# Side-chain swaps in a nanobody against 4a-hydroxytetrahydrobiopterin dehydratase

Target, 4a-hydroxytetrahydrobiopterin dehydratase from Nitrosomonadaceae: MDENAEQLWICKDHPPSLFRRFQFDGYNSLRIFLDRLADLSKETEYYPDISFGLNYANITVYASNEKVLSEDDKAFAQRVDELIDPT

Starting nanobody, numbered sequentially along the chain: QVQLQESGGGLVQAGSSLRLACAATGSIFNLLAMGWYRQAPGKQRGMVAIIMISGATFYADSVKGRFTISRDNAKNTVYLQMNSLKPEDTATYYCHAMIADSADDDDDVTPYWGQGTQVTVSS

Predicted structure:
Amino acid sequence: MDENAEQLWICKDHPPSLFRRFQFDGYNSLRIFLDRLADLSKETEYYPDISFGLNYANITVYASNEKVLSEDDKAFAQRVDELIDPT
Amino acid sequence: QVQLQESGGGLVQAGSSLRLACAATGSIFNLLAMGWYRQAPGKQRGMVAIIMISGATFYADSVKGRFTISRDNAKNTVYLQMNSLKPEDTATYYCHAMIADSADDDDDVTPYWGQGTQVTVSS
């Protein structure tokens, strides 16, 4: 079962942000995701808030203008979603 | 068993620098990821910086450009160089590590947390 297919980004207030928890089968899958996220962050100069355990990662994308989520903020979240797609 | 030992915290004035260290000791096959989190009173614990075994790094936006995470693989130690400290950096800083104690990546990866070290930045 792909639990990530059933999770969506949650829009939060104070501060405005998008939150998503990603689930993995184990640390190997999580590590690959985090390495790809690091590459994405380096490419985009955008660093989300991250916490993780053995088989999960909590990703928070804060509004870059600190007031309202922009299209660039949402586009970054979409790119994070694409990191879990099989290739 | 594995222990994480933090050091380097203290009380400093704004604009000062500190260097935190976190040494992992015990039964360690591989140190897969290490990082620093911080928690101020009444706040949730948040990421400061993470370094992966690959060398990939993450930083919180609030510390990017001021803090640098690095590791010494031979000593299983991670460092956090904190420059241009601000009062809002005041928090308890916790070391976090994902550690393998055998070659079987799926079965023997365990998260560890340090006891925390206080950093206080006065204005």

The structures and the effect of every swap were inferred by computation, and none was measured.

1. Given I50->D + F58->G + Y59->V, the nanobody was predicted to bind far worse, and no reliable pose emerged. All three positions lay in CDR2. In the parent, binder I50 had rested on the target's strand residues I50 and F52, and binder F58 had covered target L34, L37, A38 and I50, while binder Y59 only grazed target Y47. Putting a carboxylate against that greasy surface and removing the neighboring ring probably both hurt, though the mutant could not separate them. The starting design remained the parent.

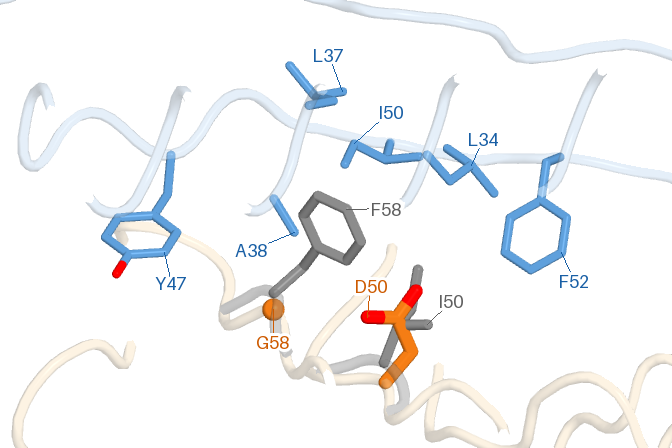
Binder F58->G and I50->D, laid onto the parent's pose near target L34, L37, A38, I50 and F52, with old side chains gray, new ones orange and target residues blue. Throughout, dashed lines are the polar contacts of just the one model drawn; the text counts only contacts that most of the models share.

2. Predicted affinity rose sharply after M52->L + M98->V + P111->D. In CDR2, binder M52 had lain against R31 and L34 on a target helix, and the leucine lay against L34 and D35. In CDR3, M98 had spread across target Y27, F52, G53 and L54, whereas the valine touched only Y27. Binder D111 reached target L54, which the proline had not steadily done, and binder V109 let go of it. Compact, less flexible side chains may have seated the loops better, but the contacts did not explain so large a gain, and no swap was tested alone. This mutant became the parent.

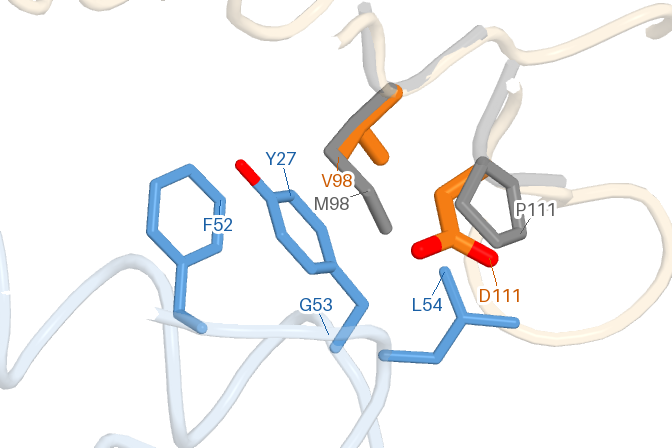
Binder M98->V and P111->D beside target Y27, F52, G53 and L54.

3. What S54->A did was cut predicted binding severely. The hydroxyl of binder S54, in CDR2, had hydrogen-bonded to D35 on the target helix, and the alanine made no lasting contact. Since only the hydroxyl had been removed, that bond was very likely an important anchor. The serine stayed.

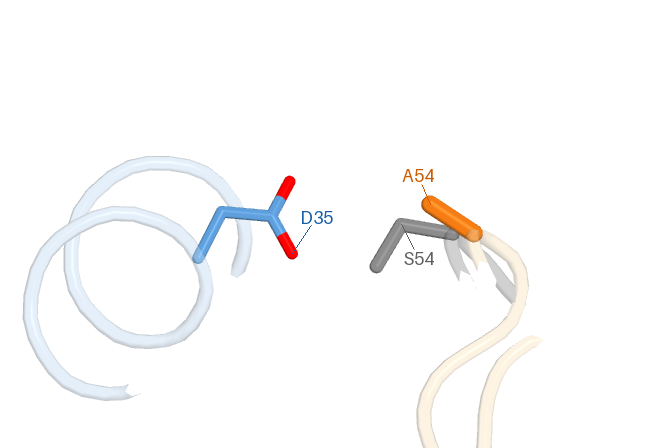
Binder S54->A next to target D35.

4. The I50->Y + V98->E mutant was expected to bind much worse than the parent, and the model could not place it with confidence. Binder I50 had fitted against target I50 and F52, where a tyrosine may have been too bulky. Binder V98 had leaned on the ring of target Y27, and a glutamate would have brought charge into a largely nonpolar patch. Either could have been responsible, and neither was kept.

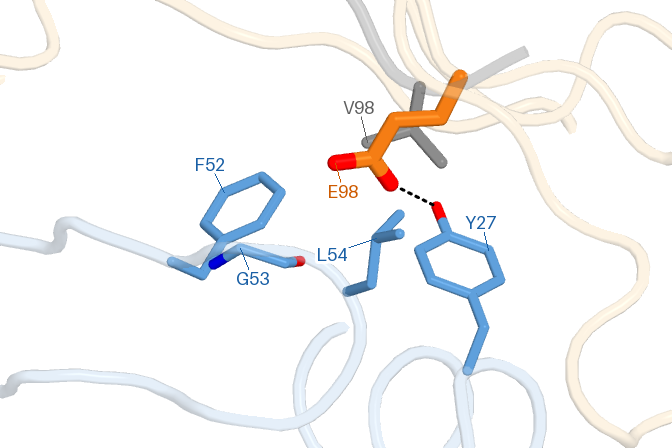
Binder V98->E among target Y27, F52, G53 and L54.

5. For S54->D + F58->L, the computed verdict was strongly detrimental. Binder L58 still met target L37, A38 and I50, as the phenylalanine had, and framework D61 picked up target Y47. The clearer change was at binder position 54, where a hydrogen-bond donor to target D35 gave way to a second negative charge close beside it. Repulsion was the likeliest cause, although a cost from the smaller leucine could not be excluded. The parent was unchanged.

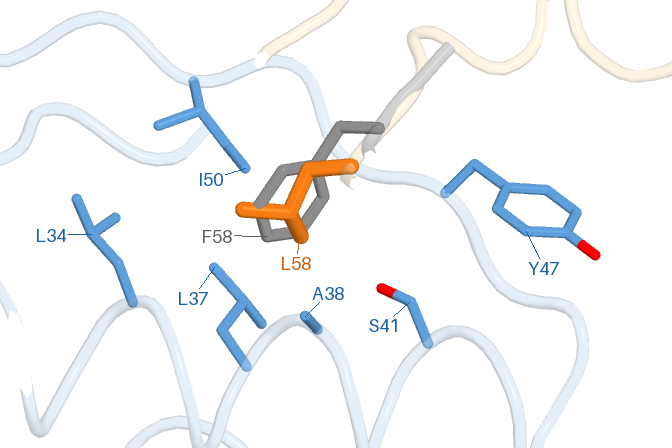
Binder F58->L with target L34, L37, A38, S41, Y47 and I50.

6. In short, L52->S came out far worse in the prediction. Binder L52 had packed against L34 and D35 of the target helix, and with serine there the complex had no dependable pose. A small polar side chain presumably left target L34 uncovered, which suggested that the position needed some hydrophobic bulk. The leucine was retained.

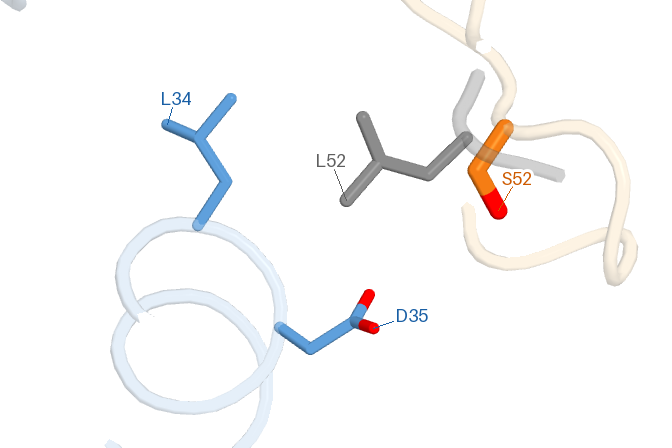
Binder L52->S, laid onto the parent's pose beside target L34 and D35.

7. With L52->W + F58->Y + H96->E, the nanobody was likely to bind far more weakly, and no convincing complex formed in the model. Tryptophan asked for much more room than binder L52 had occupied against target L34 and D35. Tyrosine added a hydroxyl where binder F58 met target L37, A38 and I50. In CDR3, glutamate replaced a histidine ring that had lain on target F52. Each was a plausible liability, and all three were dropped.

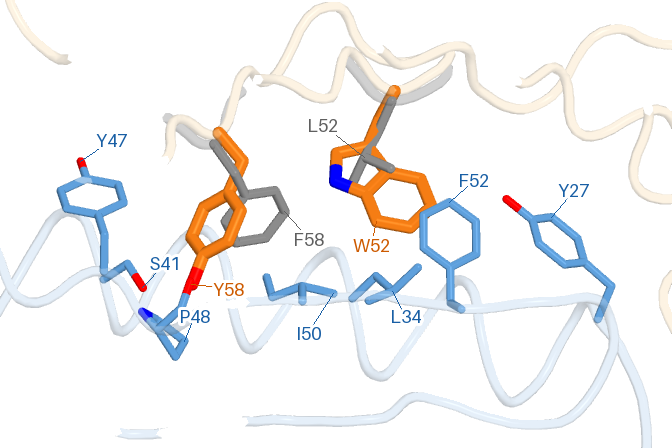
Binder F58->Y and L52->W, laid onto the parent's pose near target Y27, L34, Y47, I50 and F52.

8. Modelled affinity fell steeply following V98->F + D111->I. Binder V98 had touched target Y27 and binder D111 had touched target L54, but the mutant gave no trustworthy pose. Both swaps added hydrophobic surface, so grease alone was evidently not enough for this part of CDR3. A rigid ring at position 98 may have crowded the target's aromatics, or the aspartate may have helped shape the loop. The parent stood.

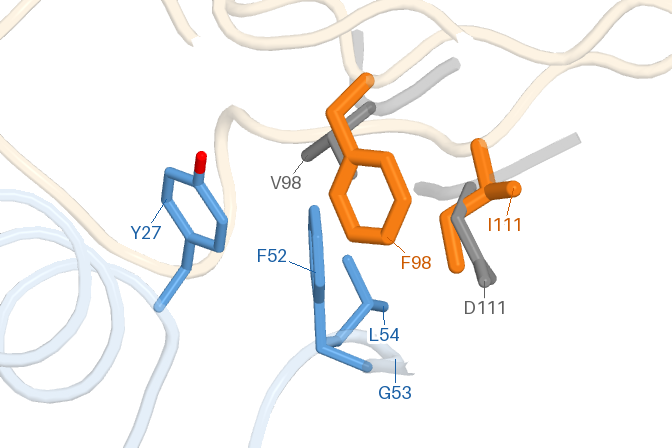
Binder V98->F and D111->I near target Y27, F52, G53 and L54.

9. The effect of A33->I + V98->W was a large drop in predicted binding, with the pose left uncertain. Binder A33, in CDR1, had sat against target F52, and binder V98 against target Y27. Enlarging both at once probably overfilled the space around those rings and held the nanobody off the surface. The blame could not be divided, and both small residues stayed.

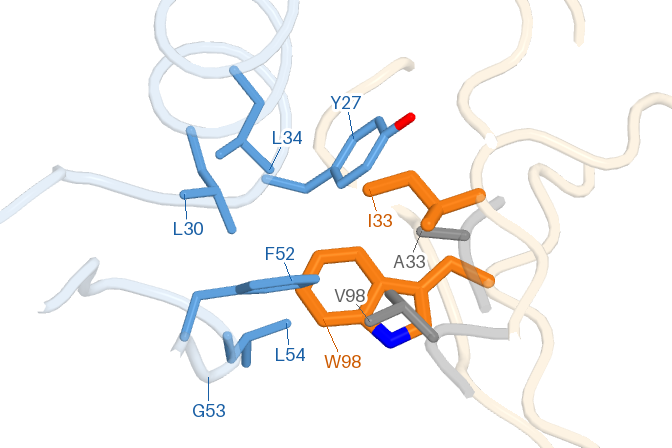
Binder V98->W and A33->I with target Y27, L30, L34, F52, G53 and L54.

10. The L32->F mutant bound far worse, according to the model. In CDR1, the phenylalanine rested on target Y27 just as the leucine had, and binder V98 even gained a contact with target F52. The contacts did not account for the loss, though the larger ring may have fitted awkwardly. The parent kept L32.

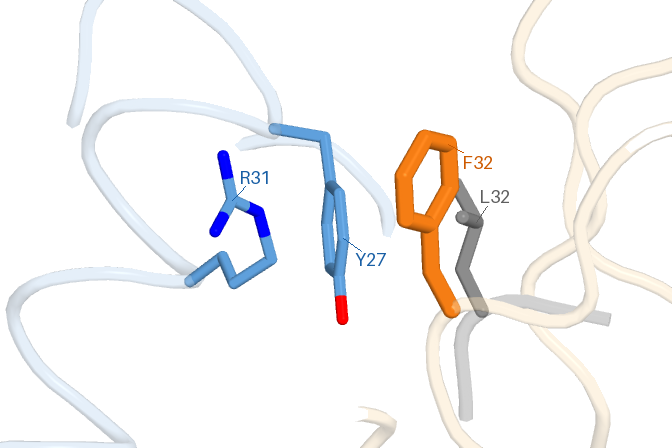
Binder L32->F beside target Y27 and R31.

11. The prediction for L32->F + F58->Y was heavily unfavorable. The parent's contacts, from binder L32 to target Y27 and from binder F58 to target L37, A38 and I50, gave way to an unresolved pose. L32->F had already been costly alone, so this said little about the tyrosine except that it offered no rescue. Neither swap went forward.

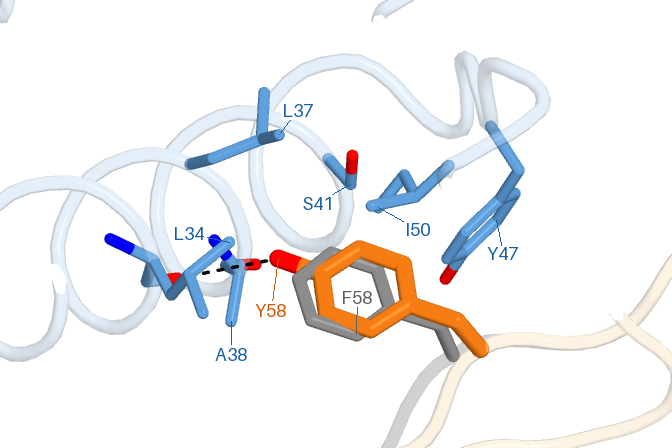
Binder F58->Y with target L34, L37, A38, S41, Y47 and I50.

12. Summed up briefly, F58->Y + T110->I was much worse for predicted binding, again without a credible pose. Binder T110, in CDR3, had only brushed target L54, whereas F58 was well engaged with target L37, A38 and I50. That made the tyrosine the stronger suspect, perhaps because its hydroxyl was being buried without a partner. Every mutant carrying it had fared badly, but it had never been tried alone. The parent remained in place.

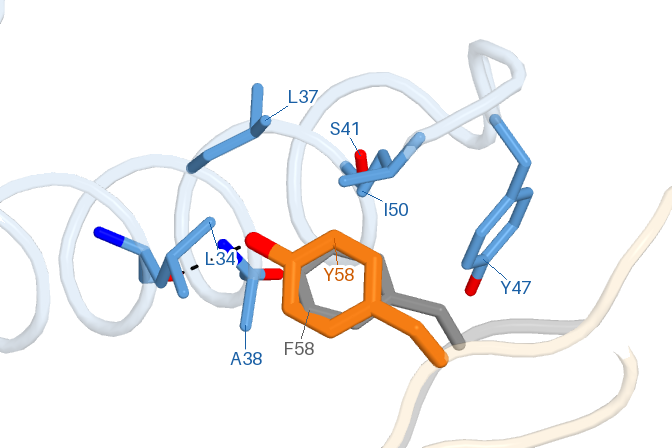
Binder F58->Y facing target L37, A38 and I50, with L34, S41 and Y47 nearby.

13. Once given I53->D + T110->Y, the nanobody was expected to bind better. Binder I53, in CDR2, had scarcely reached R31 on the target helix, and the aspartate formed a salt bridge with it. The tyrosine at binder position 110 stayed as marginal to target L54 as the threonine had been. The new charge pair was the natural explanation, though the two swaps were not separated. Both were carried into the new parent.

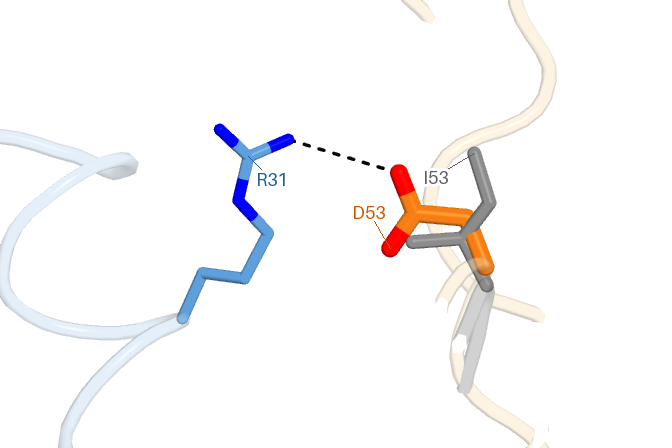
Binder I53->D beside target R31.

14. Computed affinity dropped a long way after A33->R + L52->K + D53->Y, and the binder found no settled position. Arginine put a long, charged side chain where binder A33 had met target F52. Lysine might have paired with target D35, but it replaced the leucine covering target L34. Tyrosine removed the charge that had bridged to target R31, leaving that arginine to face a more positive binder. Any of these could have contributed, and none was adopted.

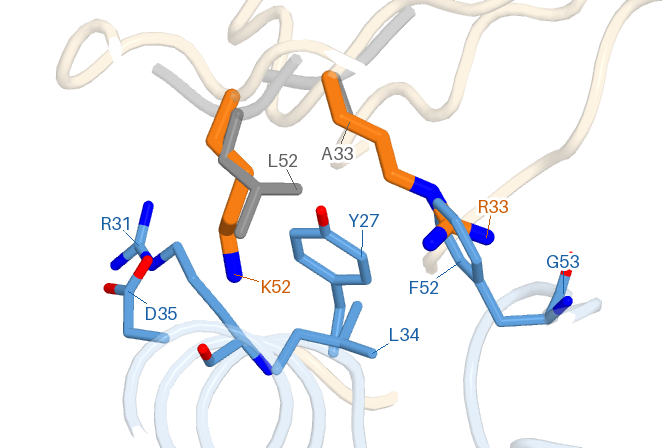
Binder A33->R and L52->K, laid onto the parent's pose near target Y27, R31, L34, D35 and F52.

15. What I50->T did was weaken predicted binding greatly. The threonine still touched target F52 but no longer reached target I50. The loss spread, as binder L52 came away from target D35 and binder H96 from target F52. Threonine branches like isoleucine but is shorter and polar, so the full hydrocarbon side chain seemed necessary to seat the nanobody on the strand. The isoleucine stayed.

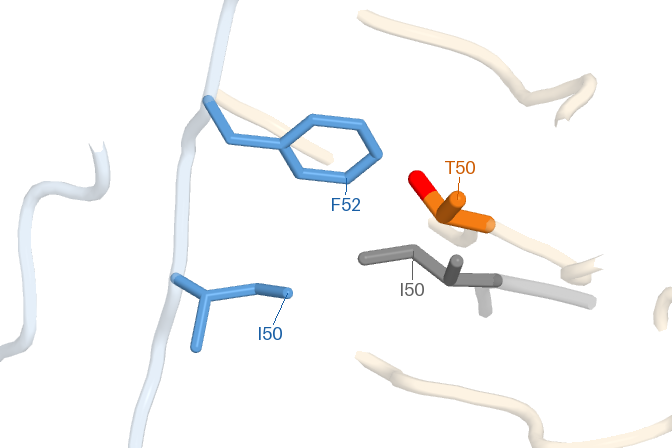
Binder I50->T against target I50 and F52.

16. The A33->E mutant probably bound worse, by the model's estimate. The glutamate kept the alanine's contact with target F52, and it also packed against and hydrogen-bonded to target Y27. Meanwhile, the salt bridge from binder D53 to target R31 disappeared. The new contacts apparently did not repay that loss and the cost of tucking a charge between aromatic rings. The parent kept its alanine.

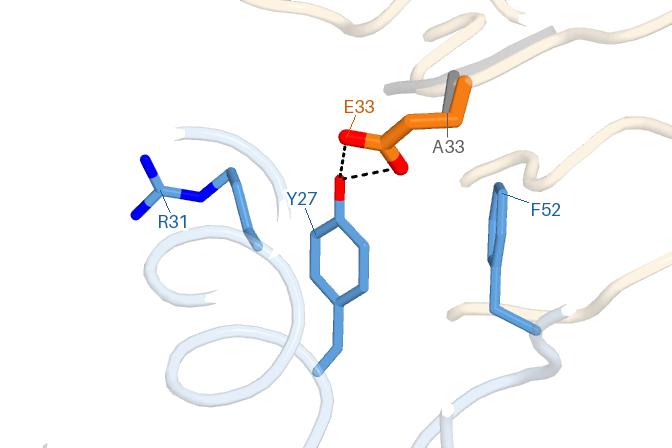
Binder A33->E with target Y27, R31 and F52.

17. For A56->K, the predicted verdict was beneficial. Binder A56, in CDR2, had hardly touched target D35 and A38. The lysine ran along the helix over D35, A38 and D39, and made a salt bridge with D39. Its long aliphatic stem and positive tip suited this acidic stretch, and as a lone swap it could take the credit. This mutant became the parent.

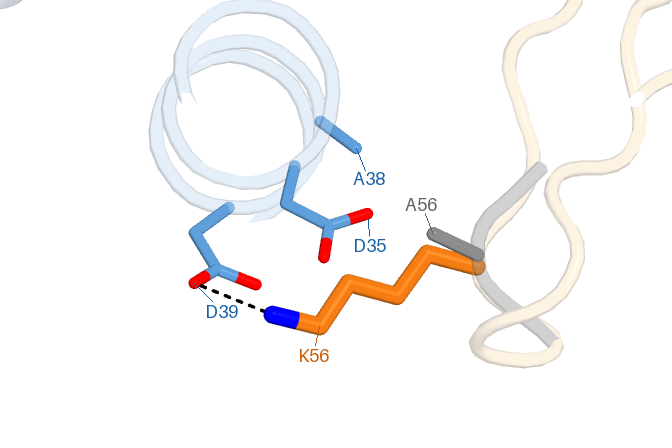
Binder A56->K along target D35, A38 and D39.

18. Put simply, I50->T + L52->V was far worse in the model, which gave no firm pose. The swaps shortened the binder side chains that had covered target I50 and F52 on the strand and L34 and D35 on the helix. I50->T had been very damaging alone in the previous parent, so the valine's share was unknown. Both were discarded.

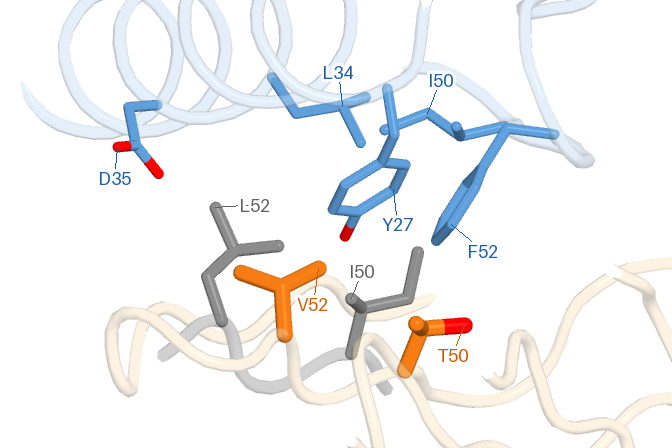
Binder L52->V and I50->T, laid onto the parent's pose near target Y27, L34, D35, I50 and F52.

19. Given S54->H + K56->N, the nanobody was predicted to bind worse. Binder H54 gave up the serine's bond to target D35 and instead packed against and hydrogen-bonded to target R31, which lost its salt bridge to binder D53. Binder N56 touched target A38 and hydrogen-bonded to target D35 and K42, but the lysine's bridge to target D39 was gone. Neutral hydrogen bonds seemed a poor exchange for those charge pairs, and the parent was kept.

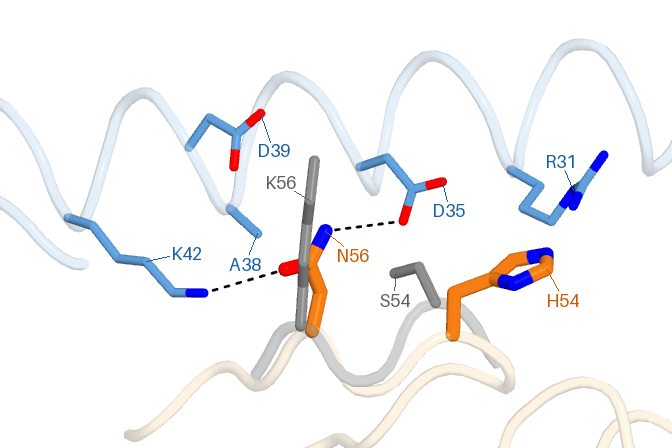
Binder K56->N and S54->H with target R31, D35, A38, D39 and K42.

The best design was mutant 17, which carried M52->L + I53->D + A56->K + M98->V + T110->Y + P111->D. It had a confidently modelled interface and was predicted to bind far better than the start.

Final sequence: QVQLQESGGGLVQAGSSLRLACAATGSIFNLLAMGWYRQAPGKQRGMVAIILDSGKTFYADSVKGRFTISRDNAKNTVYLQMNSLKPEDTATYYCHAVIADSADDDDDVYDYWGQGTQVTVSS

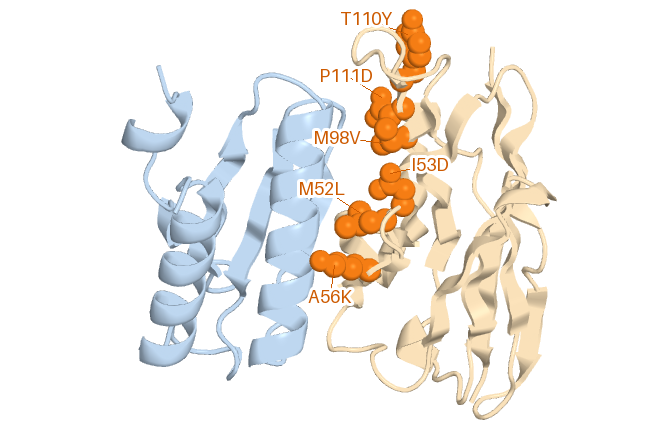
The whole final complex, with the target pale blue, the binder pale orange and the side chains that differ from the start as orange spheres.

For this target, the predictions favored a closely fitted hydrophobic center. Binder I50, L52 and F58 covered the surface formed by target L34, L37, A38, I50 and F52, and mutants that shrank these side chains or made them polar all did badly. Around target Y27 and F52, the preference was for modest nonpolar residues, namely binder L32, A33 and V98, with H96 alongside. The framework added contacts that were never varied, from binder Y37 and M47 to the target strand and from binder K64 to target E45 and Y47.

The predicted gains also pointed to matching the charges along the target helix: an aspartate at binder position 53 for R31, a serine hydroxyl at 54 for D35, and a lysine at 56 for D39. The things to avoid were an acid at 54, large rings at 32 or 98, charge in the hydrophobic center, probably a tyrosine at 58, and new contacts that came at the expense of an existing salt bridge.